Q: A phenylalanine sits on a loop of the target, a DUF961 domain-containing protein from Bacilli, in a site that mixes hydrophobic and charged side chains. How does the starting antibody Fv meet it?

The target sequence is: MKITMTEAVVKESFGDILYIGCEVKREYDRELPELERPIKSATVTVGAEKYDKSIEIKLEADEKGAIHLPNVKKFAKVKMTDFIYDPKAKANTFSGGDSGETTAWGTLNENFTATTVQAVNPADKLADENGEKNK

The starting Fv is: VH: EVQLVESGAEVKKPGSSVKVSCKASGYNSKFYLIHWVRQAPGQGLEWMGGILHMYGEKYYAQKFQGRVTITADESTSTAYMELSSLRSEDTAVYYCARSFGSSLSKMDVWGQGTTVTVSS VL: QSALTQPASVSGSLGQSVTISCTGTSSNIGGYNGVSWYQQHPGKAPNLMIYETTRSSGVSNRFSGSKSGNTASLTISGLQAEDEADYYCSSADSNNRVVFGGGTKLTVL

This is the structural model for those sequences.
């Protein structure tokens, strides 16, 4: 079941959100420099005020198929657009050990997606087109 | 229970240094800063600096640049503030306080305060 | 001198309302950095009352915070004797340095 994480829900459940970084995976193409290769996937890592784990957010392509990488300074306050929580439960078992008994337990895979991750404060954007790098 | 527990009171001579500790417990300090804020007798609150615990990112008030050193030990969840070249006007209560990394002025938990007295 | 300007003192009668102002610049109060309000009783550590418009857990709804331009305000309604304390505003500037106001002594008459 997918849960829409509105700004109000995020504030209530997670509090403020801290940008850590973005891992970008690109399609292999030996004919292109690494940064010109098409983006295969991108995952943003954030921290939350009210949550004790890092949150990994997979970026979704927009309606035109483009993945928008964050343009945000490390440790900036951020907000997400189209932020979705999609938890998936998995049952696990182990048979063996000294007794030969079967044990079972559940794990919860917490999947988060968003279209963008943006700085709340415009001053926390990375420098732009005046020869500056975006990362 | 979230707690910040500071080291005990200090009496120091002018020209010496003091190092105050702040041990954090009851929360994951990974994304939180520890700030140091002092208050001289009858005076207001004065921010000295802070450290983002996990990442070692440090911030210093310009007034204290060169005299204050803020460090952290992740394995013990303890932050330290060292103030050098002490003068009588450094007599104050020294507080540590935490804030979430992106909410610097939101100091929601404070230590009990450490009294440092500088006298000859 | 404090980066944020507060009145040195304010007073009000029991049951009345009082507002404490905190004026800064566009780089702190007037920017995107949050504004905090602290209450401090004698001999105690400061206590966070409000961040932006959100009250800390356990803080009475008699306390409210607001901001317009470079000025933040703390309003305390229905004044009670225990509200008599020192009050500090705080924000951060564009260089990630925390700034405090000079403090306001609230006297309840």
């Amino acid at each position: 079941m997918k849960i829409t994480m509105t700004e109000a829900v995020v504030k209530e459940s997670f509090g403020d959100i801290l940008y850590i970084g973005c891992e970008v995976k690109r399609e292999y193409d030996r004919e292109l420099p690494e940064l010109e290769r098409p983006i295969k996937s991108a995952t943003v890592t954030v921290g939350a005020e009210k949550y004790d784990k890092s949150i990994e957010i997979k970026l979704e392509a927009d309606e035109k198929g483009a993945i928008h990488l964050p343009n945000v300074k490390k440790f900036a306050k951020v907000k997400m657009t189209d932020f979705i929580y999609d938890p998936k439960a998995k049952a696990n078992t182990f048979s063996g050990g000294d007794s030969g008994e079967t044990t079972a337990w559940g794990t919860l895979n917490e999947n988060f997606t968003a279209t963008t991750v943006q700085a709340v404060n415009p001053a926390d954007k990375l420098a732009d087109e005046n020869g500056e790098k975006n990362k | 229970e979230v707690q910040l527990v500071e080291s005990g009171a200090e009496v120091k001579k002018p020209g010496s240094s003091v190092k105050v500790s702040c041990k954090a417990s009851g929360y994951n300090s990974k994304f939180y800063l520890i700030h140091w804020v002092r208050q001289a007798p009858g005076q207001g609150l004065e921010w000295m600096g802070g450290i983002l615990h996990m990442y070692g990112e440090k911030y210093y008030a310009q007034k204290f640049q060169g005299r204050v050193t803020i460090t952290a030990d992740e394995s013990t969840s303890t932050a330290y503030m060292e103030l050098s070249s002490l003068r009588s006007e450094d007599t104050a209560v020294y507080y540590c306080a935490r804030s979430f990394g992106s909410s610097l002025s939101k100091m929601d938990v404070w230590g009990q305060g450490t009294t440092v007295t500088v006298s000859s | 001198q404090s980066a944020l300007t507060q009145p040195a003192s304010v007073s009000g009668s029991l049951g009345q309302s009082v507002t404490i102002s905190c004026t800064g610049t566009s780089s702190n109060i007037g920017g995107y950095n949050g504004v905090s309000w602290y209450q401090q009783h004698p001999g105690k550590a400061p206590n966070l009352m409000i961040y932006e418009t959100t009250r800390s857990s356990g803080v009475s709804n008699r306390f409210s915070g607001s901001k317009s331009g470079n000025t933040a305000s703390l309003t305390i309604s229905g004044l009670q004797a225990e509200d008599e304390a020192d009050y500090y505003c705080s924000s951060a500037d564009s260089n990630n340095r925390v700034v405090f106001g000079g403090g306001t002594k609230l006297t309840v008459l």

A: All structures and outcomes here are computed, and none has been checked by experiment. Numbering is sequential along each chain. That phenylalanine, target Phe75, lies against heavy-chain Leu52 and Tyr55. Heavy-chain Phe31 covers target Leu18, Ile20, Gly47 and Ser54, while heavy-chain Phe100 spans target Asp16 to Leu18 and Gly47 to Glu49. Light-chain Tyr32 rests on target Asn121 and Pro122. This Fv is the first template, the design on which changes are made.

Q: What happens with heavy-chain Leu33 to Ile and Phe100 to Arg?

A: The mutant is strongly disfavored by the calculation. Leu33 has no lasting target contact, but Phe100 in CDR-H3 lies across two target segments, and no reliable complex emerges for the mutant. A flexible, charged arginine is probably a poor substitute for that ring.

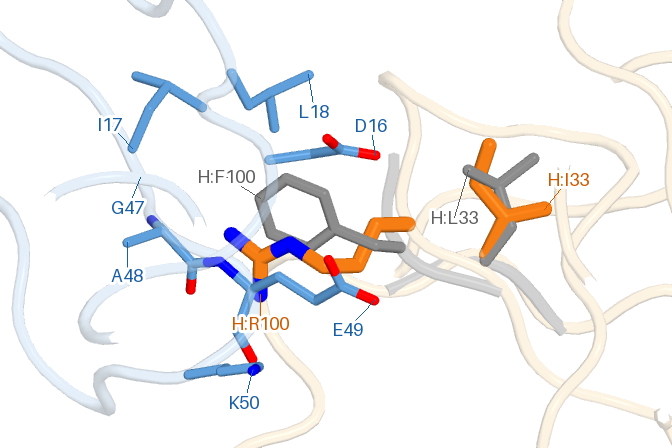
Heavy-chain Phe100 to Arg and Leu33 to Ile are overlaid on the template pose near target Asp16, Leu18 and Glu49, with old side chains gray, new ones orange and target residues blue. Only one of the repeated predictions is pictured each time, with dashes for its possible hydrogen bonds; the text goes by what most predictions agree on, which may be fewer bonds.

Q: And heavy-chain Tyr32 to Lys with light-chain Tyr32 to Leu?

A: This is expected to reduce affinity greatly. In the template, the heavy-chain tyrosine hydrogen bonds to the backbone of target Glu49, and the light-chain one covers target Asn121 and Pro122. The mutant cannot be placed with confidence, and either change could be responsible.

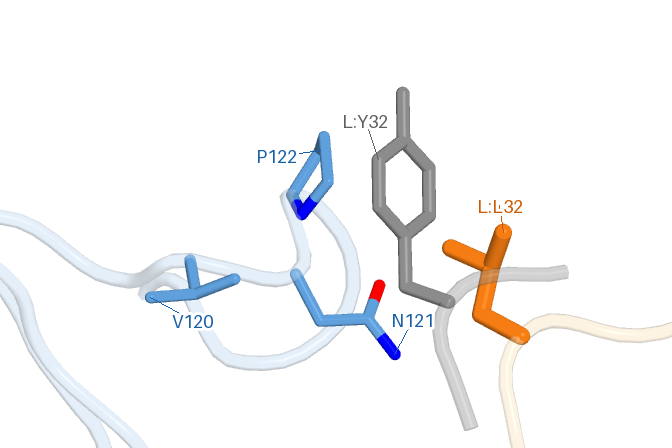
Light-chain Tyr32 to Leu is shown beside target Val120, Asn121 and Pro122.

Q: What about heavy-chain Leu52 to Tyr and Gly101 to Val?

A: They are predicted to be highly deleterious. Leu52 in CDR-H2 sits against target Phe75, and Gly101 grazes target Leu18 and Phe75. Both changes add bulk there, so crowding is plausible, though there is no dependable pose to confirm it.

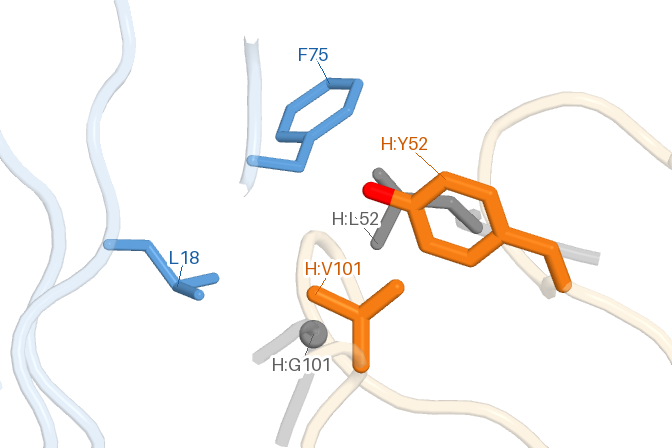
Heavy-chain Gly101 to Val and Leu52 to Tyr appear with target Leu18 and Phe75.

Q: How do heavy-chain Ser102 to Asp and Lys106 to Tyr fare?

A: A much weaker binder is expected. Ser102 touches target Lys77, which might seem to invite an acid, but target Asp16 is also nearby. Tyrosine, meanwhile, cannot keep the salt bridge from Lys106 to target Glu49. The mutant's own contacts are unresolved.

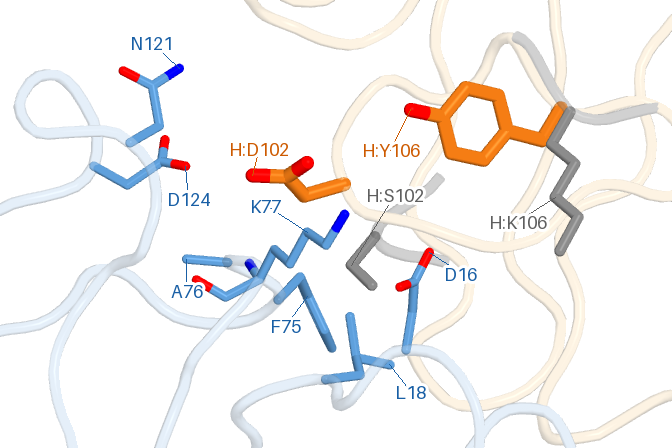
Heavy-chain Ser102 to Asp and Lys106 to Tyr are overlaid on the template pose near target Asp16 and Lys77.

Q: Suppose the changes are heavy-chain Phe100 to Lys and light-chain Arg97 to Val?

A: The calculation heavily disfavors them and finds no trustworthy pose. Arg97 in CDR-L3 does not steadily engage the target, so losing the broad packing of Phe100 is the likelier cause.

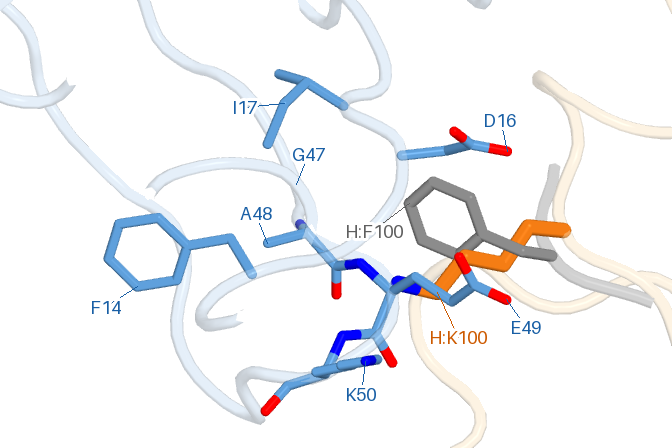
Heavy-chain Phe100 to Lys is overlaid on the template pose among target Asp16, Ile17 and Glu49.

Q: What of heavy-chain Phe100 to Pro with Ser102 to Tyr?

A: Predicted affinity falls sharply, and the binding mode becomes uncertain. Proline removes the aromatic face and restricts the CDR-H3 backbone, while tyrosine may be too large for the place Ser102 occupies beside target Lys77.

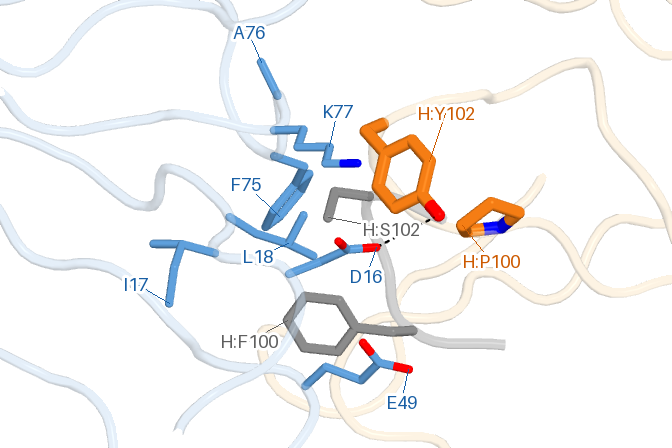
Heavy-chain Ser102 to Tyr and Phe100 to Pro appear with target Leu18, Glu49 and Lys77.

Q: And heavy-chain Ser103 to Thr with light-chain Tyr32 to Asp?

A: This pair is predicted to be severely deleterious, with no convincing complex. Ser103 hydrogen bonds to target Asp16, and threonine keeps the hydroxyl but adds a methyl that could disturb its geometry. Aspartate offers little to replace the tyrosine ring on target Pro122.

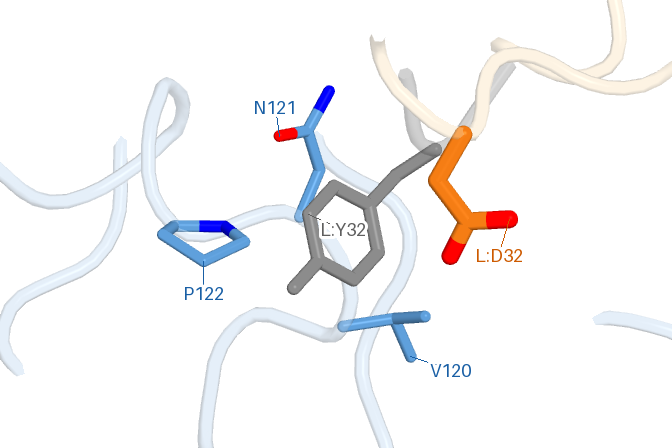
Light-chain Tyr32 to Asp is overlaid on the template pose beside target Val120, Asn121 and Pro122.

Q: What happens with heavy-chain Leu104 to Pro and light-chain Ser94 to Asp?

A: The mutant is expected to enhance affinity and becomes the template. Ser94 in CDR-L3 has no stable partner, whereas Asp94 hydrogen bonds to target Asn121 and touches Ala123. Heavy-chain position 104 makes no steady contact either way, though proline may stiffen CDR-H3. A close approach of like charges, heavy-chain Asp108 and target Glu49, also disappears. Either change may contribute.

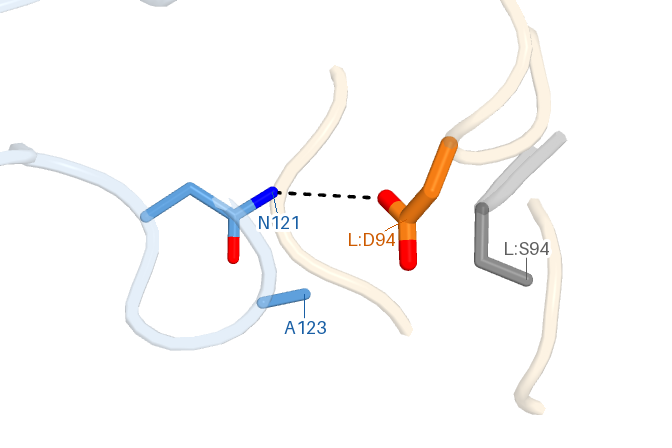
Light-chain Ser94 to Asp is shown with target Asn121 and Ala123.

Q: How about heavy-chain Ser103 to Pro and light-chain Tyr32 to Gly?

A: They are strongly disfavored by the calculation. Proline loses the hydrogen bond to target Asp16, and glycine leaves target Pro122, only brushing Asn121. Heavy-chain Ser102 trades target Lys77 for hydrogen bonds with Phe75 and Asp124, while target Glu49 loses its bonds to heavy-chain Tyr32 and Lys106. The disturbance seems to spread well beyond the changed positions.

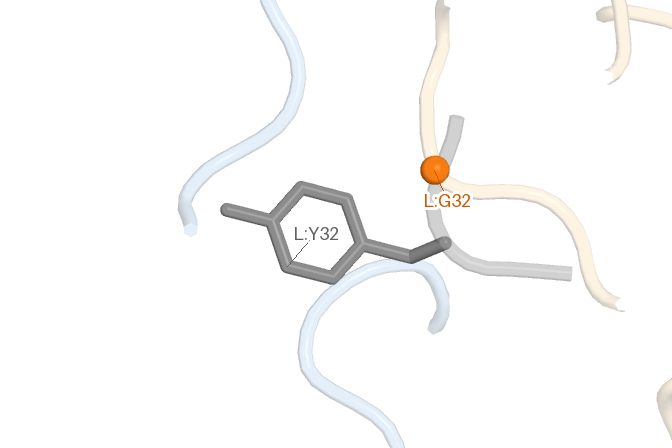
Light-chain Tyr32 to Gly is shown with the template overlaid on the new pose and no target residue near enough to draw.

Q: And heavy-chain Tyr55 to Trp with Ser103 to Glu?

A: This mutant is expected to be a far weaker binder, and its placement is unclear. Tyr55 fits against target Ile20 and Phe75, where tryptophan may be too wide. Glutamate would put a negative charge beside target Asp16, in place of a hydrogen-bond donor.

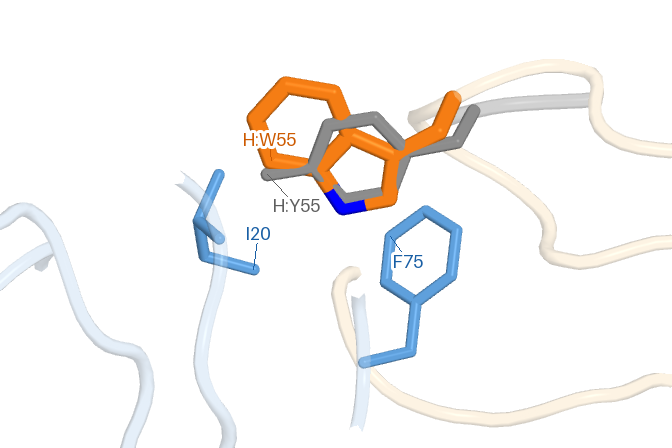
Heavy-chain Tyr55 to Trp appears beside target Ile20 and Phe75.

Q: What if heavy-chain Phe100 to Lys is paired with light-chain Tyr32 to Gly?

A: A large loss of affinity is predicted. One ring leaves the patch around target Leu18 and the other leaves target Pro122. Removing aromatic packing from both chains probably explains why no reliable pose remains.

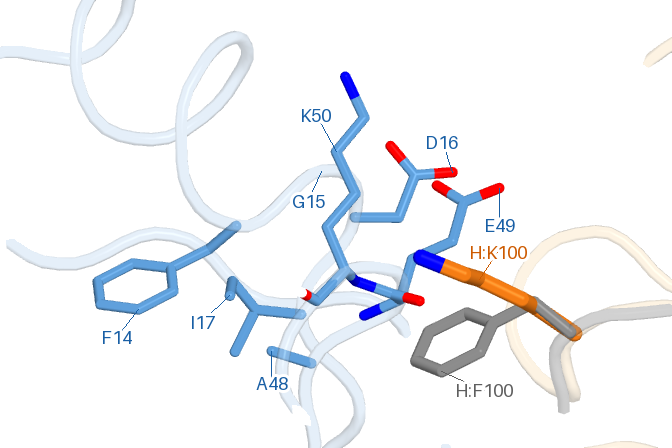
Heavy-chain Phe100 to Lys is overlaid on the template pose near target Asp16, Ala48 and Glu49.

Q: How do heavy-chain Phe100 to Ile and Ser102 to Glu compare with the template?

A: The calculation disfavors them by a wide margin, without settling on a complex. Isoleucine is hydrophobic but lacks the flat face that Phe100 presents. Glutamate at 102 could pair with target Lys77, yet could also repel target Asp16.

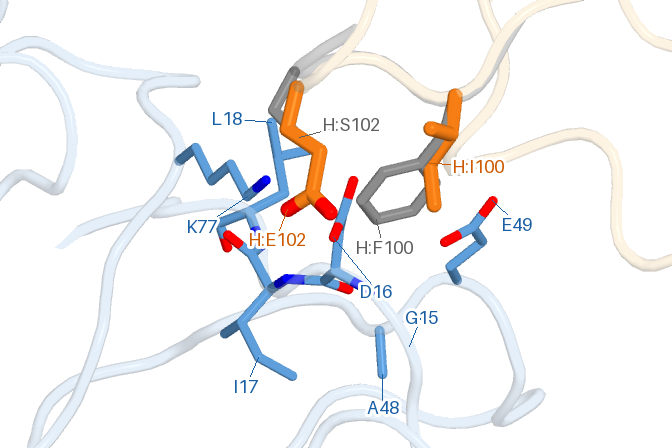
Heavy-chain Ser102 to Glu and Phe100 to Ile are overlaid on the template pose near target Asp16, Leu18 and Lys77.

Q: What about heavy-chain Lys30 to Gln and Tyr32 to Arg?

A: These CDR-H1 changes are predicted to be beneficial, and both enter the template. Lys30 only skims target Ser54, whereas Gln30 hydrogen bonds to the backbone of target Asp52. Arg32 keeps tyrosine's bond to the target Glu49 backbone, and its charge may suit this acidic stretch. Heavy-chain Ser102 also gains a hydrogen bond to the target Ile17 backbone and contact with Leu18. The benefit cannot be assigned to one change.

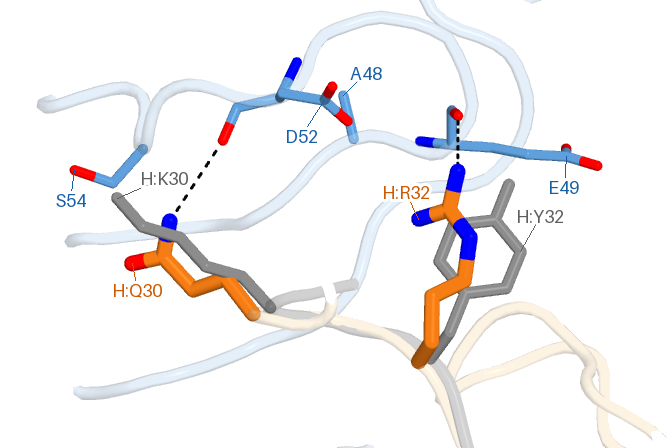
Heavy-chain Tyr32 to Arg and Lys30 to Gln appear with target Glu49, Asp52 and Ser54.

Q: And heavy-chain Ser29 to Leu with His53 to Phe?

A: The calculation favors this mutant, which becomes the template. Neither position, in CDR-H1 and CDR-H2 respectively, holds a target contact before or after, and heavy-chain Asn28 stops touching target Asp52. The contacts do not explain the gain, though the hydrophobic side chains might help support the loops.

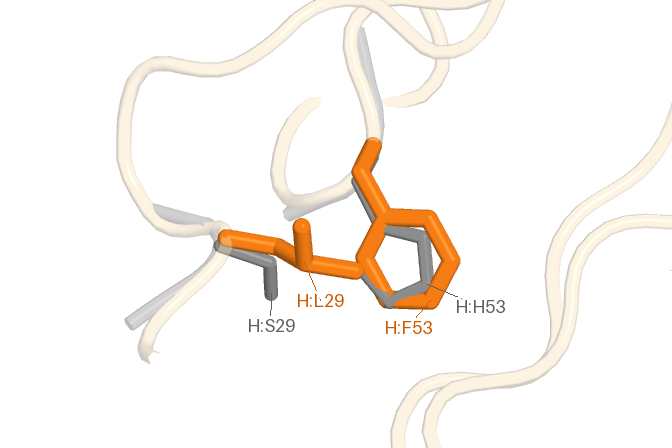
Heavy-chain Ser29 to Leu and His53 to Phe are shown with no target residue near enough to draw.

Q: What comes of heavy-chain Arg32 to Tyr and Gly101 to Phe?

A: Affinity is expected to drop steeply. The restored tyrosine hardly reaches target Glu49, losing the backbone bond. Gly101 grazes target Leu18, whereas Phe101 lies on target Phe75. Meanwhile heavy-chain Glu57, Tyr55 and Phe31 lose target Phe75, Ile20 and Ser54, respectively. Since earlier templates accommodate Tyr32, the new ring at 101 may be displacing its neighbors.

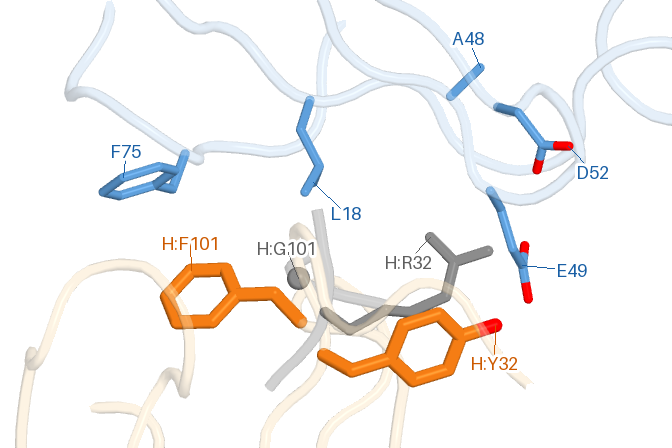
Heavy-chain Gly101 to Phe and Arg32 to Tyr appear with target Leu18, Glu49 and Phe75.

Q: How about heavy-chain Phe100 to Trp and light-chain Asp94 to Arg?

A: Together they are predicted to be very deleterious. Tryptophan keeps most of the old packing and bonds to the target Asp16 backbone, but loses Ile17. Arg94 still touches target Ala123 without the hydrogen bond to Asn121. Heavy-chain Arg32 also loses its bond to target Glu49, and heavy-chain Tyr55 and Glu57 part from target Ile20 and Phe75, suggesting that the larger side chains shift the fit.

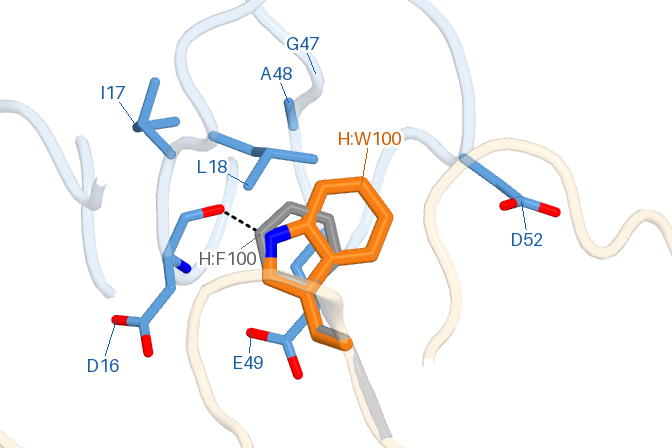
Heavy-chain Phe100 to Trp is shown among target Asp16, Ile17, Leu18 and Glu49.

Q: And heavy-chain Glu57 to Leu with Phe100 to Asn?

A: The mutant is expected to bind much more weakly, and has no well-defined pose. Leucine could plausibly take over the contact of Glu57 with target Phe75, so suspicion falls mainly on the small, polar asparagine replacing Phe100.

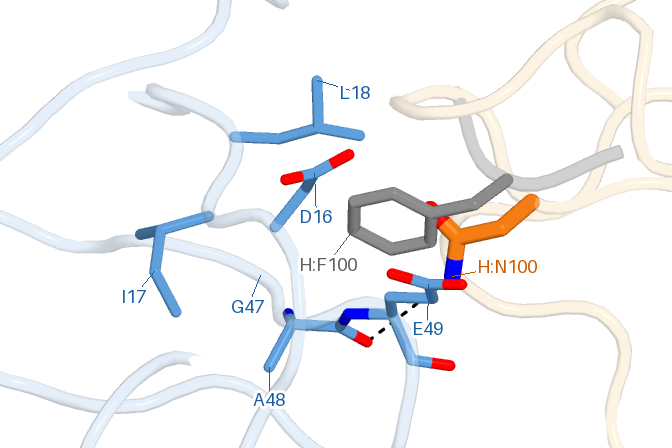
Heavy-chain Phe100 to Asn appears with target Asp16, Leu18, Gly47 and Glu49.

Q: Which design comes out best overall?

A: It carries heavy-chain Ser29 to Leu, Lys30 to Gln, Tyr32 to Arg, His53 to Phe and Leu104 to Pro, plus light-chain Ser94 to Asp. It is predicted to be a far stronger binder than the starting Fv, with a confidently modelled interface.

Its sequence is: VH: EVQLVESGAEVKKPGSSVKVSCKASGYNLQFRLIHWVRQAPGQGLEWMGGILFMYGEKYYAQKFQGRVTITADESTSTAYMELSSLRSEDTAVYYCARSFGSSPSKMDVWGQGTTVTVSS VL: QSALTQPASVSGSLGQSVTISCTGTSSNIGGYNGVSWYQQHPGKAPNLMIYETTRSSGVSNRFSGSKSGNTASLTISGLQAEDEADYYCSSADDNNRVVFGGGTKLTVL

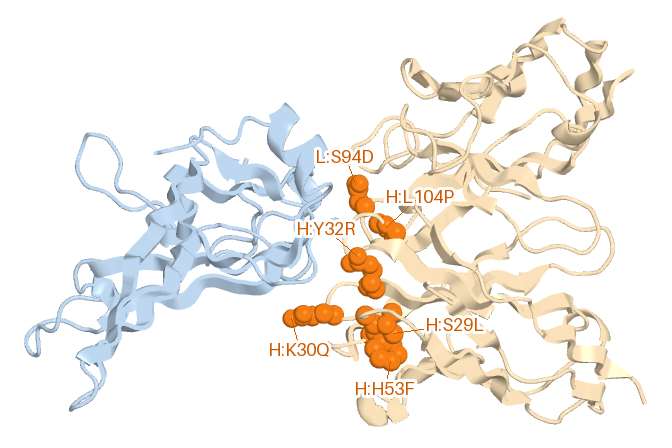
The whole complex shows the target in pale blue and the Fv in pale orange, with side chains that differ from the start as orange spheres.

Q: What does this target want from a binder?

A: The predictions favor a largely aromatic center: heavy-chain Phe31 and Phe100 over target Leu18 and Gly47, with heavy-chain Leu52, Tyr55 and Glu57 around target Phe75. They favor small residues at heavy-chain positions 101 to 103, where the serines hydrogen bond to target Asp16 and the Ile17 backbone. Target Glu49 is met by a backbone hydrogen bond from heavy-chain Arg32 and a salt bridge from heavy-chain Lys106. Along target Val120 to Ala123, the favored pairing is a ring at light-chain position 32 and a hydrogen-bond acceptor at light-chain position 94.

The calculation disfavors every mutant that replaces heavy-chain Phe100 or light-chain Tyr32, or enlarges heavy-chain positions 101 to 103, although paired changes leave each individual effect an inference. The favored route keeps that center intact and adds polar contacts around its edge.